Designing a minibinder for a bacterial antitoxin domain

How can a small helical protein cover a surface where oily and charged groups lie side by side? The target here, a bacterial antitoxin Xre/MbcA/ParS-like toxin-binding domain-containing protein, offers aromatic rings on its helices, a turn between two strands, and several arginines. Burying a ring is usually favorable, but stripping water from a charge is costly unless a partner takes its place.

Target sequence: MLLMDKLEVPHNLPVAEFAKLAGKSRRWIGDEIQARNLLAIVVGNRGQRVPDWHLDSVKHRLIKAVLKHTWDADAWQIYHALSRPNAMLDGRVPVDMVTQENLAEAVRATCLGLEAAYNRFRRSA

Starting binder, 78 residues: MTKEERKEGIKAAFAVLDVIESGTEDFETAFDKFAMAIVEVGNPELLKLLNDGNGYEKNKKKKVKETKKLLKKVEAEL

All structures and binding outcomes here are computed predictions, and none has been measured in an experiment. Each design mutates the binder and is compared with the baseline, the best design so far, which at first is the starting binder.

Binder Leu47, in helix 3, rests against target Gln77 and His80, while binder Lys60, in helix 5, has no regular partner. What do Leu47→Phe and Lys60→Pro do?

Prediction: Modelled affinity falls, and the binder cannot be placed reliably. The larger ring may crowd the interface, or proline may disrupt its helix.

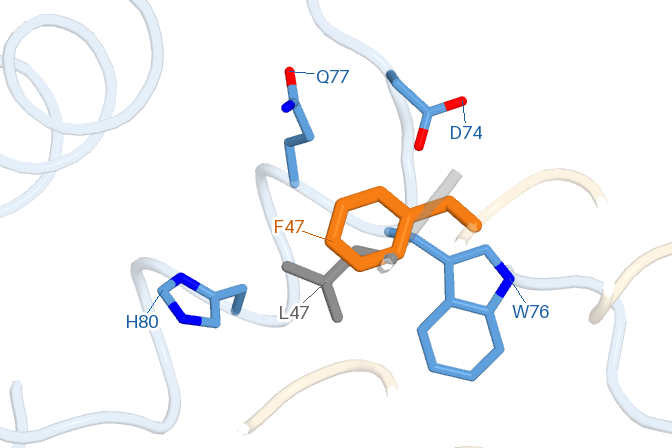
Leu47→Phe is shown near target Trp76, Gln77 and His80, with the old side chain gray, the new one orange and target residues blue. Only one of the repeated predictions is pictured each time, with dashes for its possible hydrogen bonds; only those that persist from model to model count as bonds in the text.

The binder's terminal Met1 lies against target Arg84 and Pro85, and its Asn54, in helix 4, shares a backbone hydrogen bond with target Asn45. What follows from Met1→Gln and Asn54→Asp?

Prediction: The pair is expected to hurt. No trustworthy bound arrangement emerges, so the cause stays open.

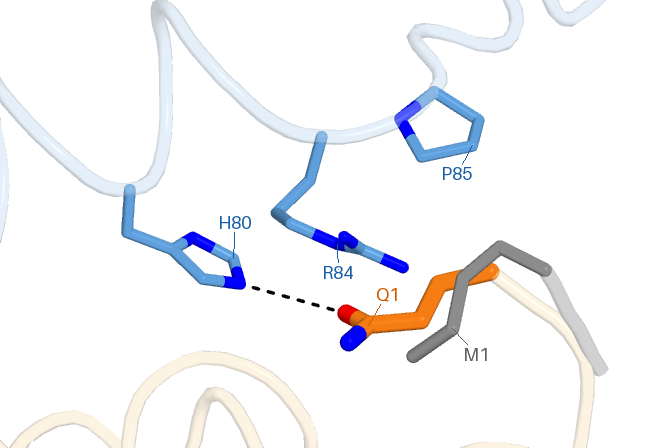
Met1→Gln is shown with target His80, Arg84 and Pro85.

Binder Phe31, in helix 2, covers target Val43 and Gly44, and the binder's loop residue Gly42 grazes target His80. How do Phe31→Tyr and Gly42→Ser fare?

Prediction: There is a large predicted loss, with no clear docking. Burying tyrosine's hydroxyl without a partner could be costly, though serine may contribute.

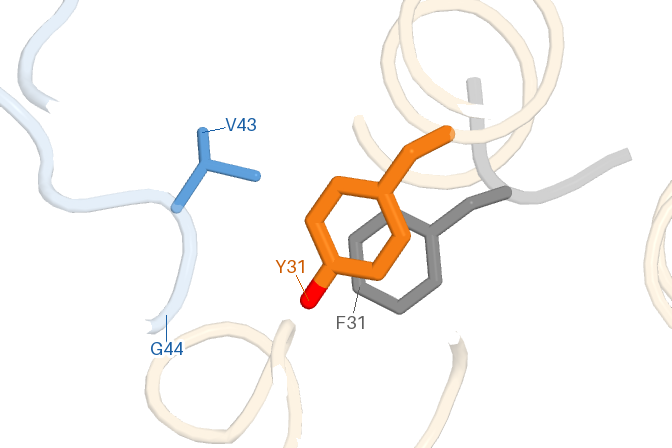
Phe31→Tyr appears beside target Val43 and Gly44.

In binder helix 2, Asp32 forms a salt bridge with target Arg46, and Ala35 just reaches target Trp76. In helix 4, Glu57 hydrogen-bonds to target Asn45. What about Asp32→Tyr, Ala35→Ser and Glu57→Tyr together?

Prediction: This design underperforms in silico. Its placement is uncertain, and this comparison alone cannot single out a mutation.

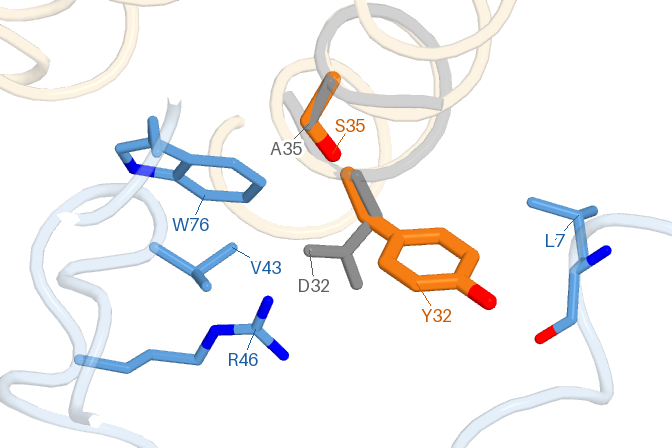
Asp32→Tyr and Ala35→Ser are laid onto the baseline pose, near target Arg46 and Trp76.

Also in binder helix 2, Phe27 brushes target Gly44 and Asn45, and Glu40 pairs with target Lys6. What happens with Phe27→Asn and Glu40→Asn?

Prediction: Computed affinity is lower, and the complex is poorly defined. Losing either the ring or the charge might be responsible.

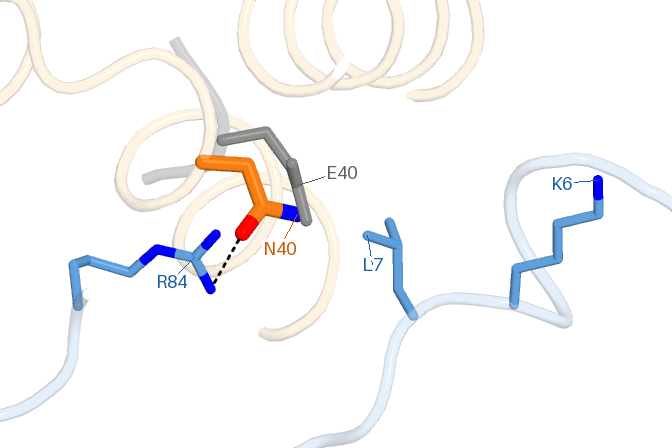
Glu40→Asn is shown with target Lys6, Leu7 and Arg84.

Binder Met1 still meets target Arg84 and Pro85, and binder Gly42 skims target His80. What do the small nonpolar replacements Met1→Val and Gly42→Ala bring?

Prediction: Modelled affinity falls sharply. There are no dependable contacts to explain why.

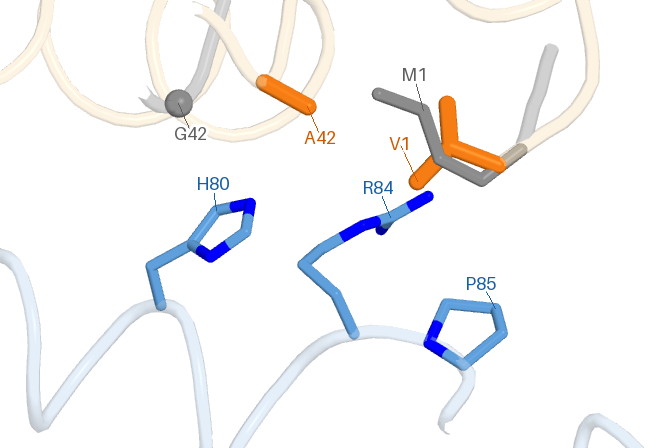
Met1→Val and Gly42→Ala appear with target His80, Arg84 and Pro85.

Binder Ala35 lightly touches target Trp76, Glu45 in binder helix 3 leans on target Phe121, and Gly53 in binder helix 4 grazes target Gly44 and Asn45. How do Ala35→Gly, Glu45→Asn and Gly53→Ser compare?

Prediction: They are expected to hurt greatly, and the binder finds no convincing position. Glycine may loosen helix 2, or serine may crowd the target's turn.

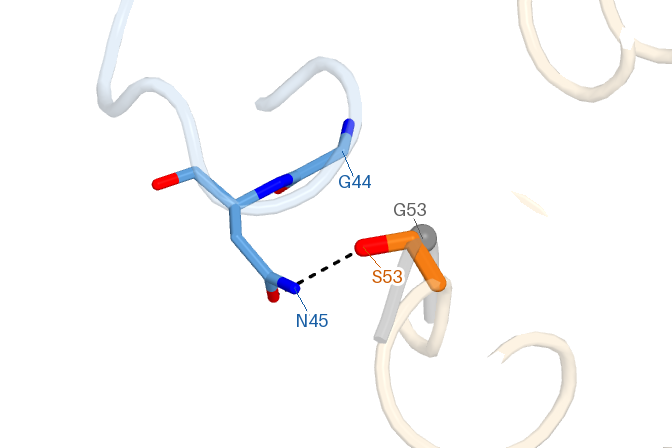
Gly53→Ser is shown beside target Gly44 and Asn45.

The baseline is still the starting binder, whose Asp32 pairs with target Arg46 and whose Glu57 bonds to target Asn45. What do Asp32→Tyr and Glu57→Tyr do with Ala35 left in place?

Prediction: Computed affinity rises greatly, and this becomes the baseline. The binder shifts, setting Tyr32 against target Trp76 and Tyr79, with a hydrogen bond to the latter, and Tyr57 against target Asn45. Binder Glu28 trades its salt bridge with target Arg46 for one with Arg49. Covering the target's rings plausibly helps. The earlier design with both tyrosines differs only by Ala35→Ser, which isolates that serine as harmful in this setting.

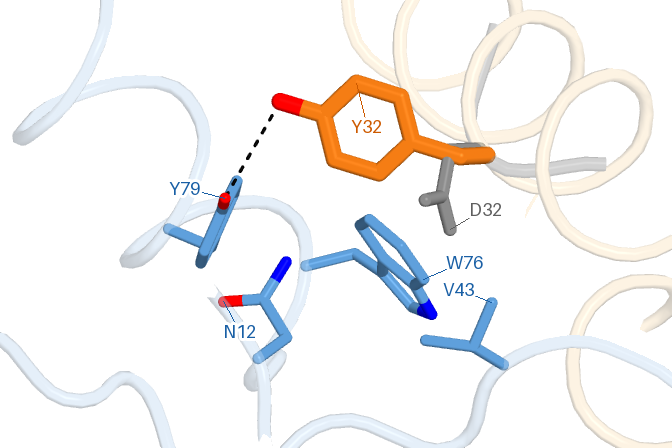
Asp32→Tyr is shown near target Trp76 and Tyr79, with the old binder laid onto the new pose.

Binder Ala35 now sits against target Trp76, and binder Phe31 against target Val43 and Gly44. What comes of Phe31→Tyr and Ala35→Lys?

Prediction: The predicted loss is large, and no reliable complex forms. A long, charged lysine probably fits poorly against tryptophan, and the added hydroxyl is again suspect.

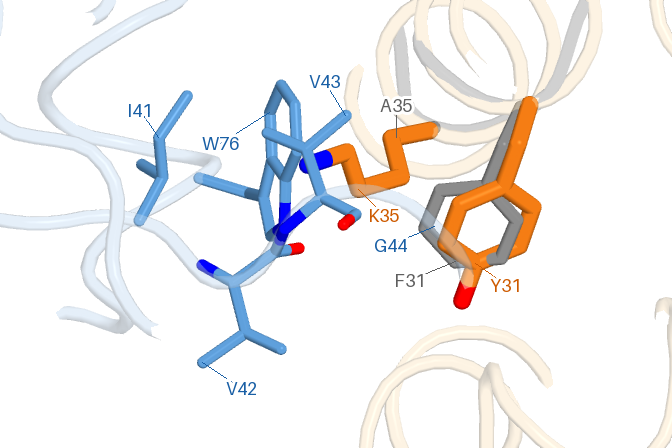
Phe31→Tyr and Ala35→Lys are laid onto the baseline pose, near target Val43, Gly44 and Trp76.

Binder Tyr32 engages target Trp76 and Tyr79, while Lys58, in binder helix 4, makes no lasting contact. How do Tyr32→Ile and Lys58→Asn perform?

Prediction: The pair outperforms the baseline in silico and is carried forward. Ile32 touches target Trp76 but gives up Tyr79, and Asn58 just reaches target Asn45. Binder Phe27 also gains contact with target Arg46. Apparently position 32 can do without the hydrogen bond, and a nonpolar surface may be enough.

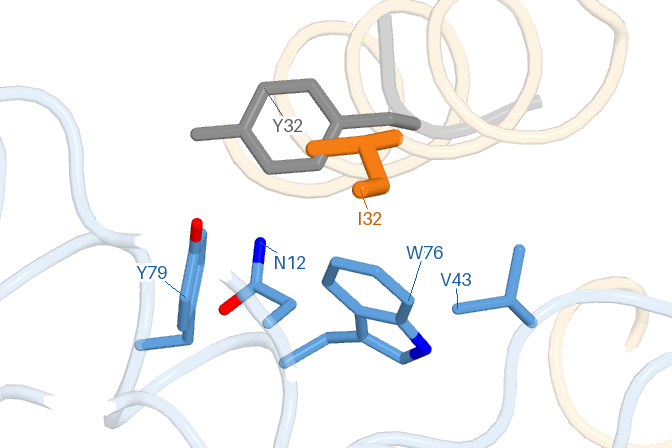
Tyr32→Ile appears with target Val43, Trp76 and Tyr79.

Near the binder's N terminus, loop residue Thr2 brushes target Arg120, and Arg6 in helix 1 brushes target Ser124. What is the effect of Thr2→Ile and Arg6→Lys?

Prediction: Modelled affinity is lower. Ile2 settles against target Arg120, which Lys6 grazes, but binder Glu40 loses its packing with target His80 and its salt bridge to target Arg84. The new peripheral contact may not repay those losses.

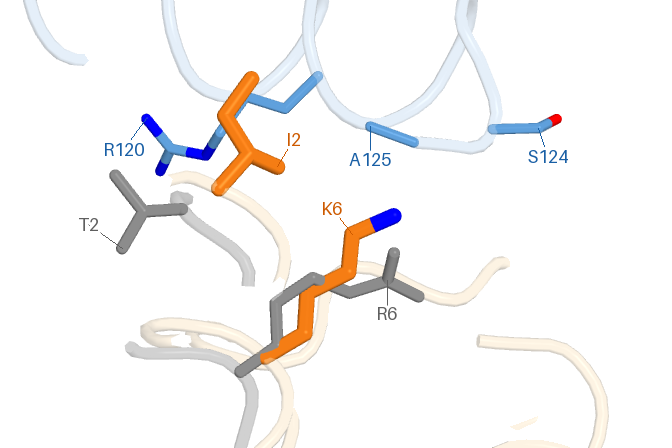
Arg6→Lys and Thr2→Ile are shown with target Arg120, Ser124 and Ala125.

In the baseline, Glu40 hydrogen-bonds to target His80 and pairs with target Arg84. Binder Phe27 covers target Gly44 and Arg46, and the binder's loop residue Asn43 skims target Phe121. What about Phe27→Gly, Glu40→Asn and Asn43→Trp?

Prediction: Computed affinity falls steeply. Gly27 loses hold of the target, Asn40 keeps the hydrogen bond but not the salt bridge, and Trp43 still only skims target Phe121. The design seems to surrender a ring contact and a charge pair for little return.

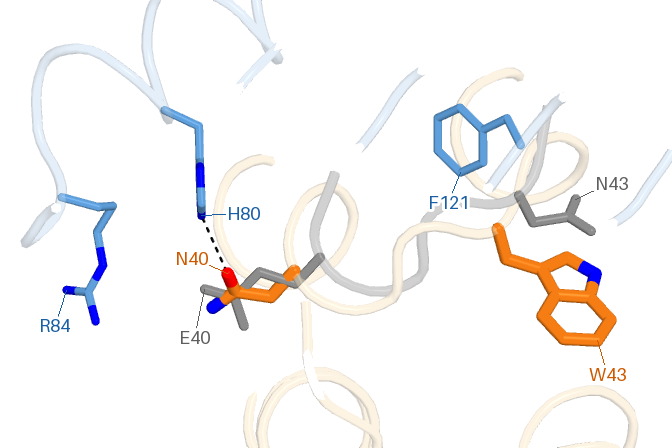
Glu40→Asn and Asn43→Trp appear with target His80, Arg84 and Phe121.

Binder Phe31 now spans target Val43, Gly44 and Trp76, binder Glu40 holds target His80 and Arg84, and Asn51 in binder helix 3 grazes target Asp74. What do Phe31→Ile, Glu40→Tyr and Asn51→Gln yield?

Prediction: This design underperforms badly in silico, with no dependable placement. Isoleucine may lack the ring's reach, and tyrosine lacks the charge for a salt bridge.

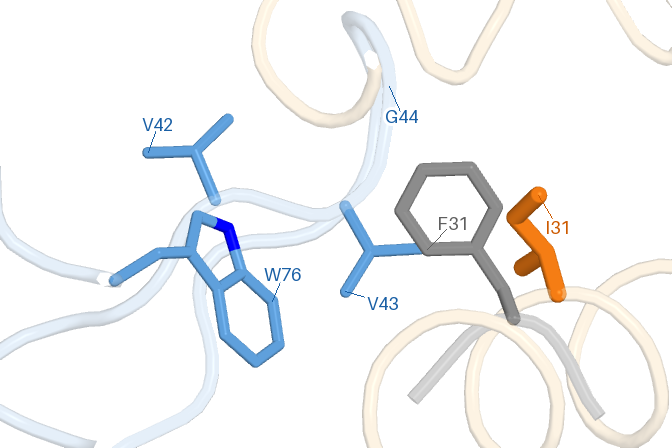
Phe31→Ile is shown among target Val42, Val43, Gly44 and Trp76.

Met36, in binder helix 2, lies across target Tyr79, His80 and Arg84. Binder Gly42 brushes target Phe121, and binder Tyr57 rests on target Asn45. How do Met36→Leu, Gly42→Glu and Tyr57→Glu fare?

Prediction: There is a predicted gain, and all three join the baseline. Leu36 keeps target Tyr79 and His80, while Glu42 forms a salt bridge with target Arg120. The restored Glu57 pairs with target Arg46, as does binder Glu28. Better charge matching is a likely reason, although no mutation is tested alone.

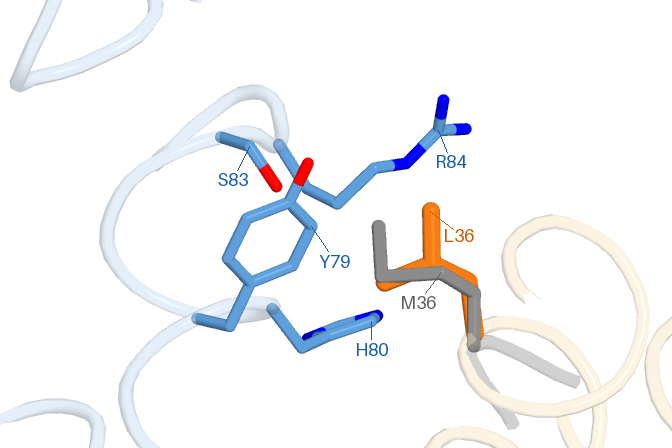
Met36→Leu appears with target Tyr79, His80, Ser83 and Arg84.

Binder Met1 now lightly touches target His80 and Arg120, while binder Glu40 retains target His80 and Arg84. What follows from Met1→Lys and Glu40→Leu?

Prediction: Modelled affinity is much lower. Lys1 makes the same faint contacts, but Leu40 abandons both partners and merely grazes target Leu3. The missing carboxylate is the likelier cause, though a positive charge near target Arg120 could add to it.

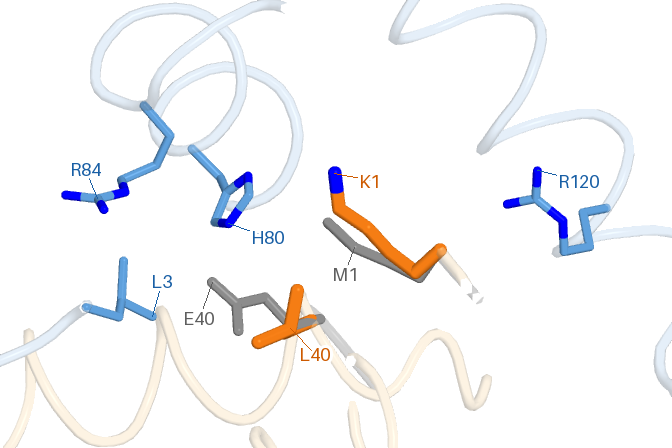
Glu40→Leu and Met1→Lys are shown with target Leu3, His80, Arg84 and Arg120.

Binder Ala35 faces target Trp76, and binder Glu57 pairs with target Arg46. What happens with Ala35→Leu and Glu57→His?

Prediction: A large predicted loss follows, and the bound geometry is uncertain. Leucine may hold helix 2 away from the tryptophan, while histidine removes a negative charge beside the arginine.

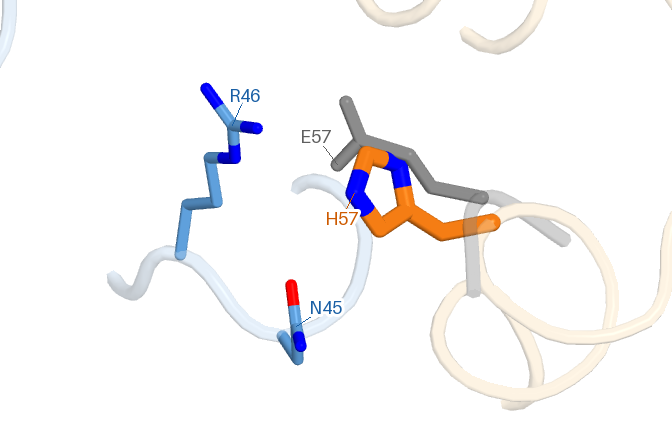
Glu57→His appears beside target Asn45 and Arg46.

Binder Phe31 covers target Val43, Gly44 and Trp76, and binder Leu36 covers target Tyr79 and His80. What do two amides, Phe31→Asn and Leu36→Gln, do here?

Prediction: They are expected to hurt severely. Gln36 keeps its contacts and adds a hydrogen bond to target Ser83, but Asn31 only skims target Val43 and Gly44, and binder Glu28 loses target Val43 and Arg46. The extra bond probably cannot replace the ring's packing.

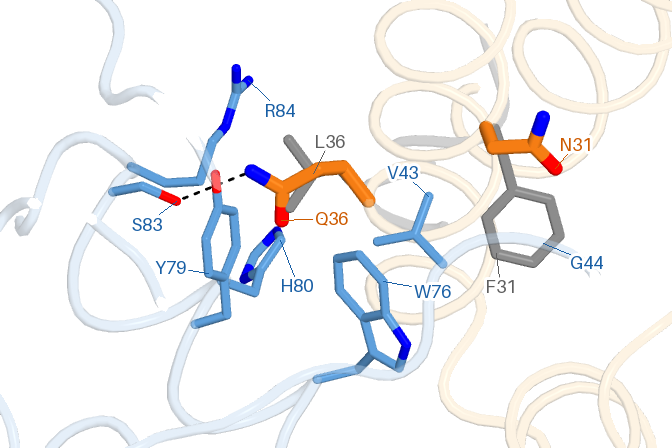
Leu36→Gln and Phe31→Asn are shown with target Val43, Trp76, Tyr79, His80 and Ser83.

Pro44, in binder helix 3, sits against target Phe121 and Ala125. Binder Met1 brushes target His80 and Arg120, and binder Gly53 brushes target Gly44 and Asn45. How do Met1→Tyr, Pro44→Leu and Gly53→His compare?

Prediction: Computed affinity falls far below the baseline. Tyr1 rests on target His80 and hydrogen-bonds to it, but Leu44 and His53 find no stable partners. Binder Phe27, Glu28 and Phe31 each lose some packing around the target's turn, suggesting that helix 2 sits less snugly.

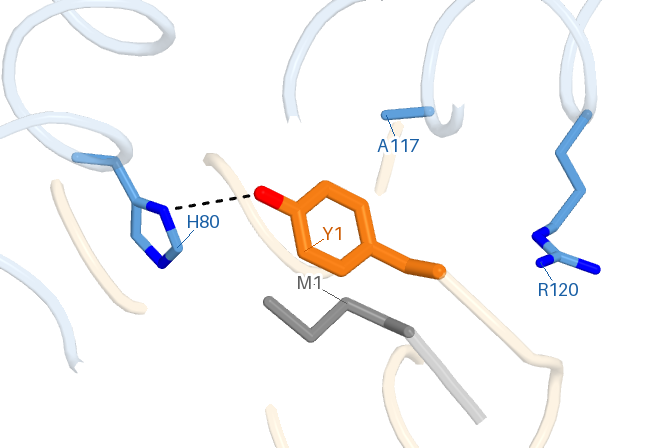
Met1→Tyr appears with target His80, Ala117 and Arg120.

Binder Phe27 lies over target Gly44 and Arg46, and binder Asn54 against target Asn45. What comes of Phe27→Met and Asn54→Ser?

Prediction: The pair underperforms in silico. Ser54 keeps its contact, but Met27 only grazes target Arg46, and binder Glu28 loses its salt bridge there, although binder Ile32 and Glu57 gain contacts. A flat ring may support that arginine better than a flexible chain does.

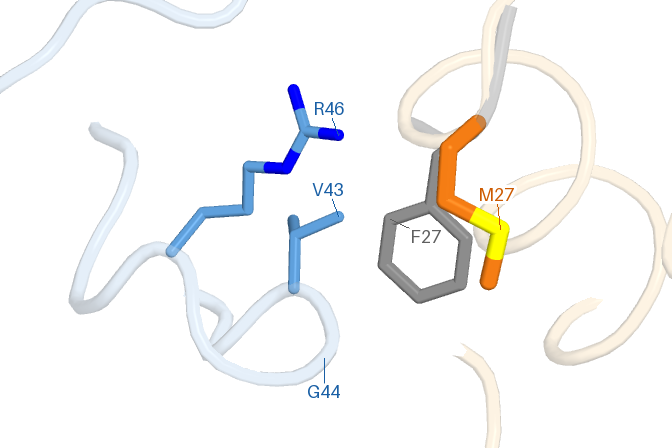
Phe27→Met is shown with target Val43, Gly44 and Arg46.

The best design overall carries Asp32→Ile, Met36→Leu, Gly42→Glu and Lys58→Asn, with position 57 back at glutamate. Its predicted affinity is far higher than the starting binder's, and its interface is modelled with confidence.

Final sequence: MTKEERKEGIKAAFAVLDVIESGTEDFETAFIKFALAIVEVENPELLKLLNDGNGYENNKKKKVKETKKLLKKVEAEL

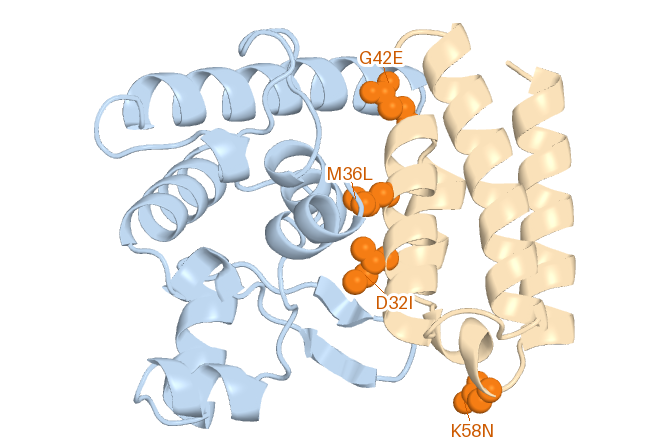
The whole final complex shows the target in pale blue and the binder in pale orange, with side chains that differ from the start as orange spheres.

So what does this target want? The predictions favor a nonpolar face on binder helix 2: phenylalanines at 27 and 31 over the target's strands and turn, isoleucine at 32 and a small alanine at 35 against target Trp76, and leucine at 36 against target Tyr79 and His80. Binder Val39 and Leu50, never varied, also cover that tryptophan, while binder Pro44 and Leu47 meet target Phe121.

Around this patch they favor acidic side chains, with binder Glu28 facing target Arg46 and Arg49, Glu40 facing target His80 and Arg84, Glu42 facing target Arg120, and Glu57 facing target Arg46. Because the mutations come in groups, most of these preferences are inferences. With that caution, the predictions argue against replacing either phenylalanine, putting a polar or bulky residue at 35, removing the charge at 40, or trading central contacts for new ones at the binder's N terminus.